Client: The target is an SPX domain-containing protein from Oomycota, possibly just one domain of it, and my design is an 81-residue minibinder.

Target: MKFGKVLQQSIELSSTDWEHSWVNYKQLKRIIKDCAHVSKHDKLKKEKLEANKLQNGNNDTIRQSPDELNFFRTVRAEMAKITQLFMKEQSRYGVSVAEIDAEFKLVQAELDTNQATKTSIMGGCVSLFKEMLLLENFALINYCGISKVD

Starting design: DKDEDEVREEYVKEVKEIVDQIEEIFKDMKDDDDDDDDDDDLLELLEKSVKRAKAKLSFIESDDGDLDSFFEALLKLFKGM

A model of the two together, with the target as the first chain:
């Protein structure tokens, strides 16, 4: 299973703070399998019921497939949690970048600032840059997971 | 205290390592012997993502080695994201 391995590797590379926010790809695949199996059985039941009824004013076939409704609700919930983490982290990075920018400008104004102070600020900036690359990867991998099951 | 060029090179290496790890993960998606041949559009998106990450890396690698200039390059990439 190629995507599942890629998903797991991406989780392991990324922050453990994100571990509950990644797409639950196994759950989504399980729901699709259940929809396909039950949908065949429900189609046969629906065909028998419609053949026996003389009056059927209900034409909303989507409401007669509870497994399909469960799938759509689950996908929507997965997208919401992924989007929520992405927006939270992006906002947090924006704040952190502004703080680092301000700190660096103060250090630039001080002629006797030692190299260790500059290096510490730079290390923080590089760490944030790496996290941002991983956040872009988070968004893309989760998009791929949703797209594969949709 | 380390030389400015050594510090810059160490940080460039750290960013390169993350970009290389992301690329390595995506190479598993490119396995042509897999049954999932319908993923060509997704593979194209993944390749473009690696290309964008490498462009950001190349931007910081092209800096002329002044530590202040390197830091400003990083901030510029942040503000563009």
């Amino acid at each position: 299973m190629k995507f599942g391995k890629v998903l797991q590797q991406s989780i392991e590379l990324s922050s453990t703070d994100w571990e509950h926010s990644w797409v639950n790809y196994k759950q989504l695949k399980r729901i699709i399998k259940d929809c396909a199996h039950v949908s065949k059985h429900d189609k046969l039941k629906k065909e028998k019921l419609e053949a026996n009824k003389l009056q059927n004013g209900n034409n909303d076939t989507i409401r007669q497939s509870p497994d399909e409704l469960n799938f759509f609700r689950t996908v929507r919930a997965e997208m919401a949690k992924i989007t929520q983490l992405f927006m939270k982290e992006q906002s947090r990075y924006g704040v952190s970048v502004a703080e680092i920018d301000a700190e660096f400008k103060l250090v630039q104004a001080e002629l006797d600032t030692n190299q260790a102070t500059k290096t510490s600020i730079m290390g923080g900036c590089v760490s944030l840059f790496k996290e941002m690359l991983l956040l872009e990867n988070f968004a893309l991998i989760n998009y791929c997971g949703i797209s594969k099951v949709d | 205290d380390k030389d400015e060029d050594e510090v810059r090179e160490e940080y460039v290496k750290e960013v390169k390592e993350i970009v290389d790890q992301i690329e390595e993960i995506f190479k598993d998606m490119k396995d042509d012997d897999d049954d999932d041949d319908d993923d060509d559009d997704l593979l194209e998106l993944l390749e473009k993502s690696v290309k964008r990450a490498k462009a950001k890396l190349s931007f910081i690698e092209s800096d002329d080695g002044d530590l202040d200039s390197f830091f400003e390059a990083l901030l510029k990439l942040f503000k563009g994201m």

Where does it sit?

Consultant: Its three helices lie against a helical surface of the target, with hydrophobic residues such as M122, V126, F129 and L134 flanked by charged ones. Every structure and binding effect here is computed, so however believable, none is a measurement. Each mutant is compared with the incumbent, the best design so far.

Client: Binder I22, in helix 1, rests against target L134. What does I22->K do?

Consultant: The mutant is predicted to bind far worse. The lysine only grazes target L13 and N137, and binder Y11 loses its hydrogen bonds to the target backbone. A charge probably suits this hydrophobic spot poorly.

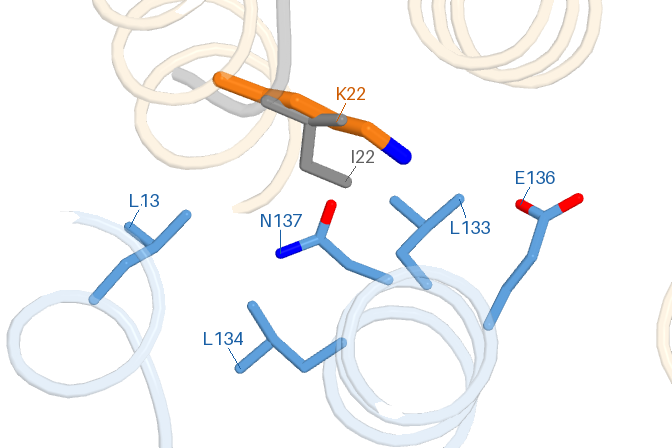
I22->K near target L13, L134 and N137, with the old side chain gray, the new one orange and target residues blue. The close-ups each come from a single predicted structure, whose polar contacts are dashed; a bond that most other predictions lack is treated as absent in the text.

Client: What about Y11->A, D68->G and K79->L together? Y11 lies on target M122, G123 and V126 and hydrogen-bonds to the T119 and G123 backbone. In helix 3, D68 touches target F104 and pairs with K118, while K79 pairs with target D101.

Consultant: Predicted binding is far worse, and the binder shifts. The alanine reaches only target V126, and both salt bridges vanish. Lost packing, lost charge pairs or a helix-loosening glycine could each contribute.

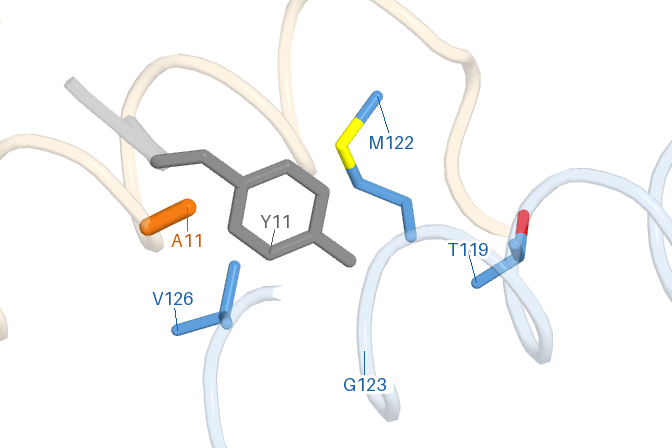
Y11->A beside target T119, M122, G123 and V126.

Client: F70 in helix 3 touches target M122. And F70->Y?

Consultant: That is predicted to bind far worse. The tyrosine adds target C125 and V126, but binder I22, F26 and M29 each lose a hydrophobic contact. Perhaps making room for the hydroxyl disturbs the wider fit.

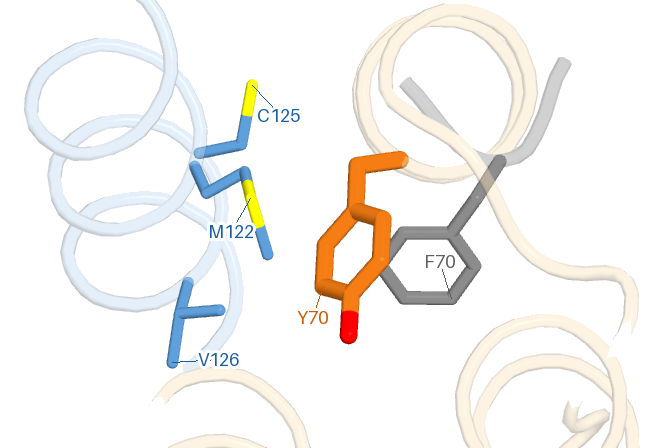
F70->Y with target M122, C125 and V126.

Client: F78, further along, sits among target V97, C125, L128, F129 and M132. How does F78->M fare?

Consultant: It is predicted to bind better and becomes the incumbent. Methionine keeps the same partners, while binder L74 gains target V126 and L75 gains C125, although binder K56 loses its salt bridge to target E136. A flexible chain may let helix 3 settle more snugly than a rigid ring does.

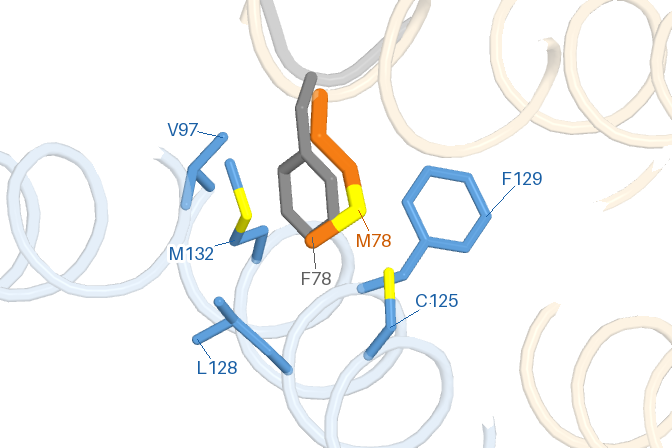
F78->M among target V97, C125, L128, F129 and M132.

Client: E14 in helix 1 forms a salt bridge with target K130. What happens with E14->F?

Consultant: The prediction is for worse binding. The ring lies against target V126 and K130, but the salt bridge goes, as does binder I18's contact with target L134. A bulky nonpolar group may be a poor substitute for a polar one here.

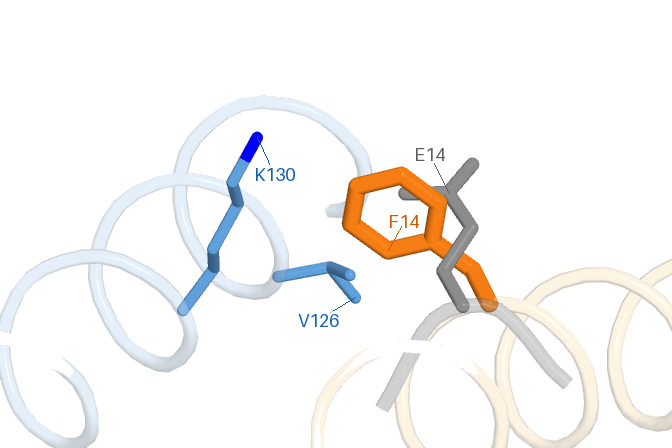
E14->F next to target V126 and K130.

Client: The binder's terminal M81 contacts target F129, M132, L133 and E136. What of M81->N?

Consultant: Predicted binding is about the same, so the incumbent stays. Asparagine holds no lasting contact, but binder L42 and L45 pick up target Y143 and the K56 salt bridge returns, which may compensate.

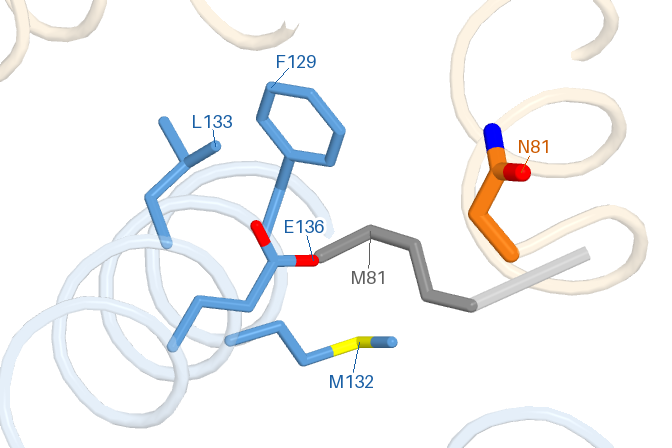
M81->N near target F129, M132, L133 and E136.

Client: L74 in helix 3 covers target C125, V126 and F129. Suppose we take L74->W?

Consultant: This mutant is predicted to bind worse. Tryptophan finds no new partners, while binder L75 loses target C125 and binder D28 loses its salt bridge to target K5. The large ring probably crowds a space that leucine already fills.

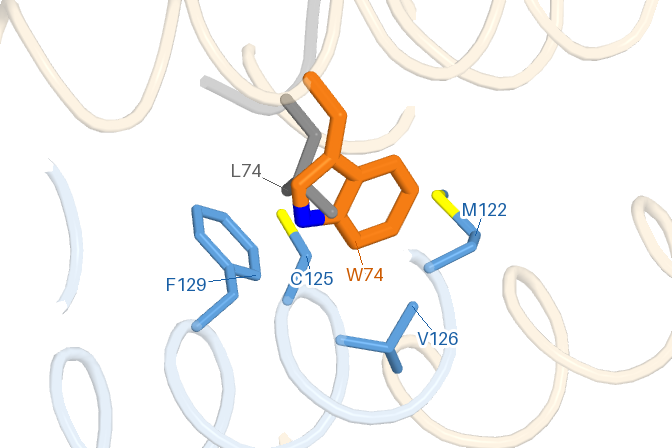
L74->W against target M122, C125, V126 and F129.

Client: D3, early in helix 1, has no persistent contact with the target. Does D3->Y matter?

Consultant: Little change in binding is predicted. The tyrosine finds no stable partner either, so the position appears to lie outside the interface.

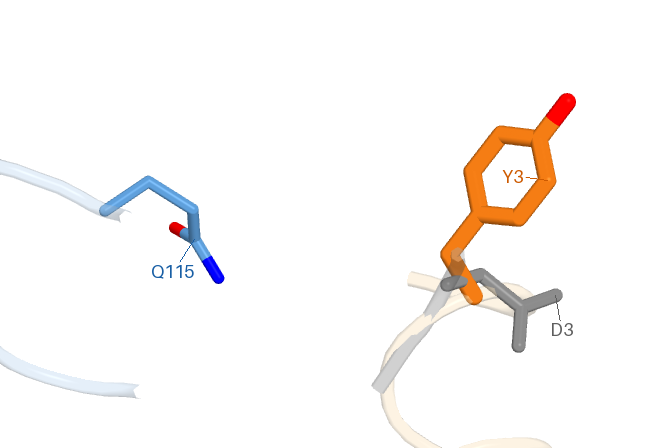
D3->Y with target Q115.

Client: Q21 in helix 1 leans on target L13. And Q21->D?

Consultant: It is predicted to bind about as well as the incumbent. Aspartate still touches target L13, suggesting that this contact tolerates a shorter, charged side chain.

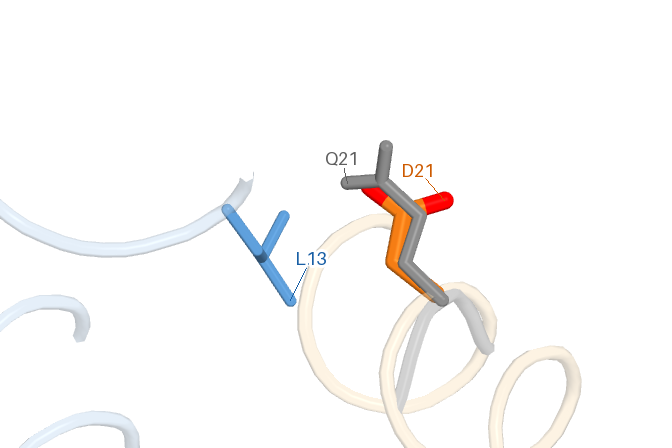
Q21->D beside target L13.

Client: How about K2->Y, D3->E and D32->E? Binder K2 and D3 make no regular contact, while D32, in a loop, touches the target's own K2.

Consultant: Together they leave predicted binding essentially unchanged. The first two positions stay free, and E32 only brushes target K2. All three seem peripheral.

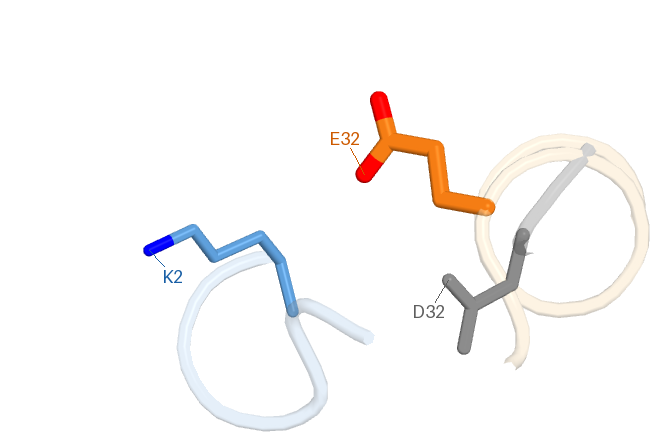
D32->E near target K2.

Client: Back to D68, which touches target F104 and pairs with K118. What does D68->S do alone?

Consultant: It is predicted to bind much the same. Serine gives up the salt bridge and just skims target F104 and Q108, while binder K56 regains target E136. The pairing with target K118 looks dispensable.

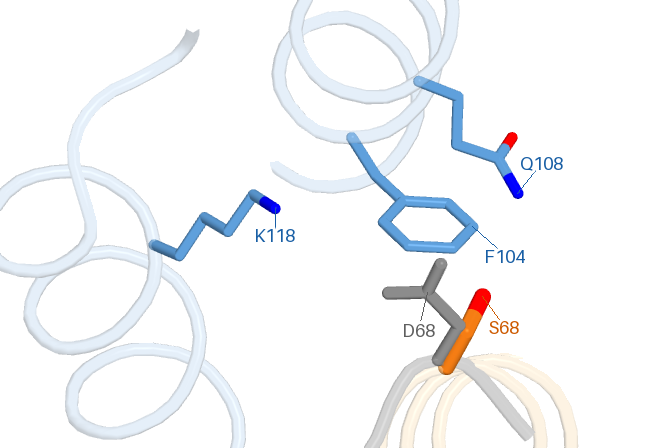
D68->S with target F104, Q108 and K118.

Client: Consider L74->Y, L75->Y and L77->Y in helix 3. L74 contacts target C125, V126 and F129; L75 meets target D101, F104 and C125; L77 touches target F129.

Consultant: The trio is predicted to bind far worse. Y74 hydrogen-bonds to the target backbone at C125 and F129, Y75 lies on target V97 and D101, and Y77 keeps F129. But the binder moves, and its F26, D28 and L42 lose contacts. The combined bulk is a likely cause, though no single tyrosine can be blamed.

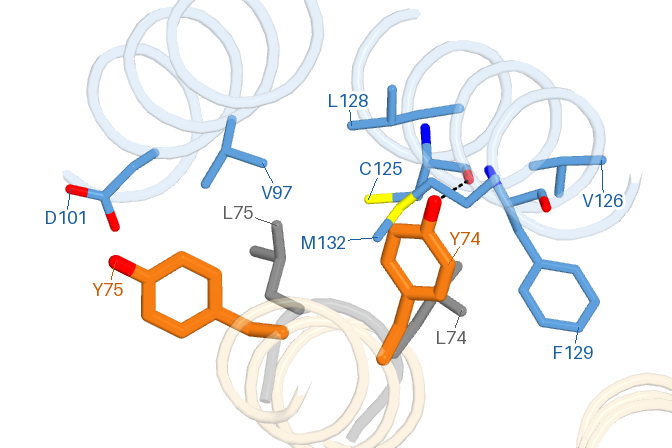
L74->Y and L75->Y amid target V97, D101, C125, V126 and F129.

Client: What about I22->E, M29->V and K56->F? In helix 1, I22 touches target L134 and M29 touches target V6; K56, in helix 2, lies on target F129.

Consultant: Far worse binding is predicted, with the binder displaced. E22 hardly reaches target L133 and N137, V29 loses its hold, and F56 contacts target V126 and F129. The result fits position 22 disliking charge of either sign, but the other edits may share responsibility.

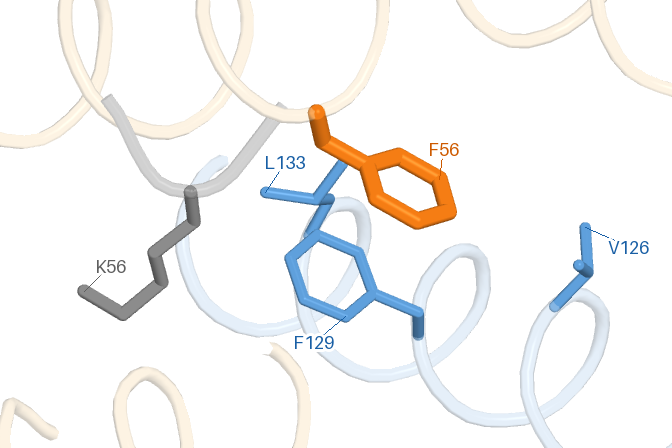
K56->F near target V126, F129 and L133, with the old binder overlaid on the new pose.

Client: And Y11->F, E14->Q and L75->M? Y11 has its backbone hydrogen bonds and lies on target M122, G123 and V126. E14 pairs with target K130, and L75 touches target D101, F104 and C125.

Consultant: This combination is predicted to bind better and takes over as incumbent. F11 keeps the packing without the hydrogen bonds, Q14 stays polar but scarcely touches target V126 and K130, and M75 lies on target V97 and D101. Binder D68 gains a hydrogen bond to target Q108. No edit can be credited alone, but neither the tyrosine hydroxyl nor the K130 salt bridge seems essential.

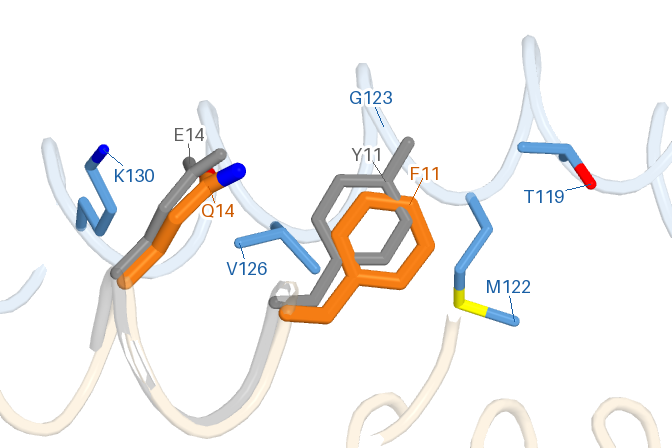
Y11->F and E14->Q with target T119, M122, G123, V126 and K130.

Client: V19 in helix 1 makes only glancing contact with target L133. What follows from V19->K?

Consultant: It is predicted to bind far worse. Lysine has no settled target contact, while binder I25 loses target L13 and binder K56 loses target F129. Those changes hardly explain so large a drop; the valine may support the binder's own core.

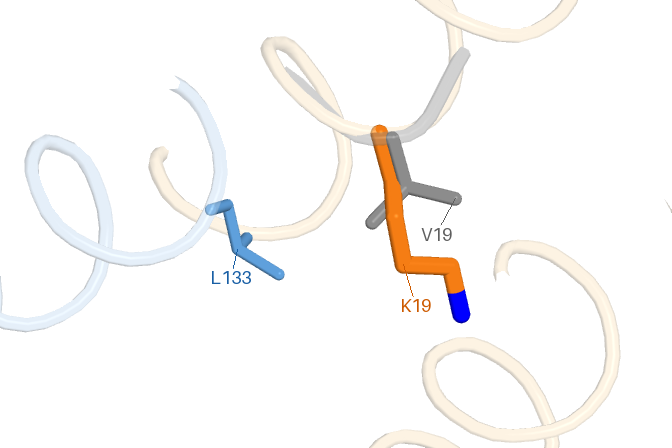
V19->K near target L133.

Client: I18, in the same helix, contacts target L13, K130 and L134. And I18->V?

Consultant: No real difference is predicted, so it isn't adopted. Valine loses target L13 but keeps K130 and L134, so a smaller hydrophobic residue seems sufficient.

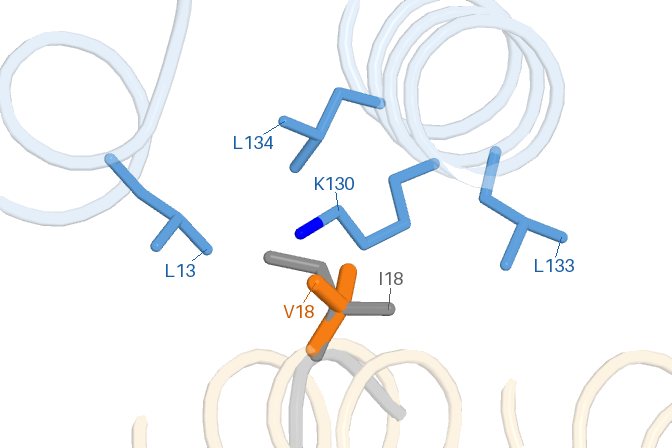
I18->V among target L13, K130, L133 and L134.

Client: Which design comes out best overall?

Consultant: The one carrying Y11->F, E14->Q, L75->M and F78->M. It is predicted to bind far better than the start, with a confidently modelled interface.

Final design: DKDEDEVREEFVKQVKEIVDQIEEIFKDMKDDDDDDDDDDDLLELLEKSVKRAKAKLSFIESDDGDLDSFFEALMKLMKGM

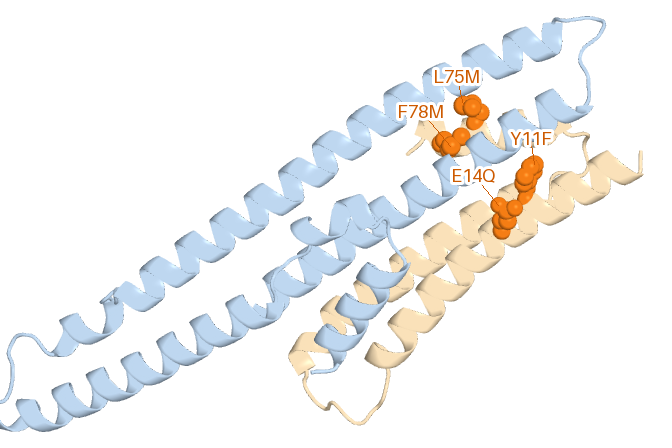
The final complex, with the target pale blue, the binder pale orange and side chains changed from the start as orange spheres.

Client: So what does this target want from a binder?

Consultant: The predictions favor well-fitted hydrophobic side chains along helices 1 and 3. On the binder, that means phenylalanine at 11 and 70 against target M122, isoleucine at 22 against target L134, isoleucine or valine at 18, leucine at 74 over target C125, V126 and F129, and methionine at 78 between target V97 and M132. Glutamine at 14 and methionine at 75 are supported only alongside F11. Binder I25, F26, F71 and the helix 2 leucines also make hydrophobic contacts, but are untested.

Binder positions 2, 3, 21, 32, 68 and 81 tolerate the changes tried. The predictions argue against charge at 22, lysine at 19, phenylalanine at 14, tyrosine at 70 and large rings at 74, even where an edit adds contacts of its own.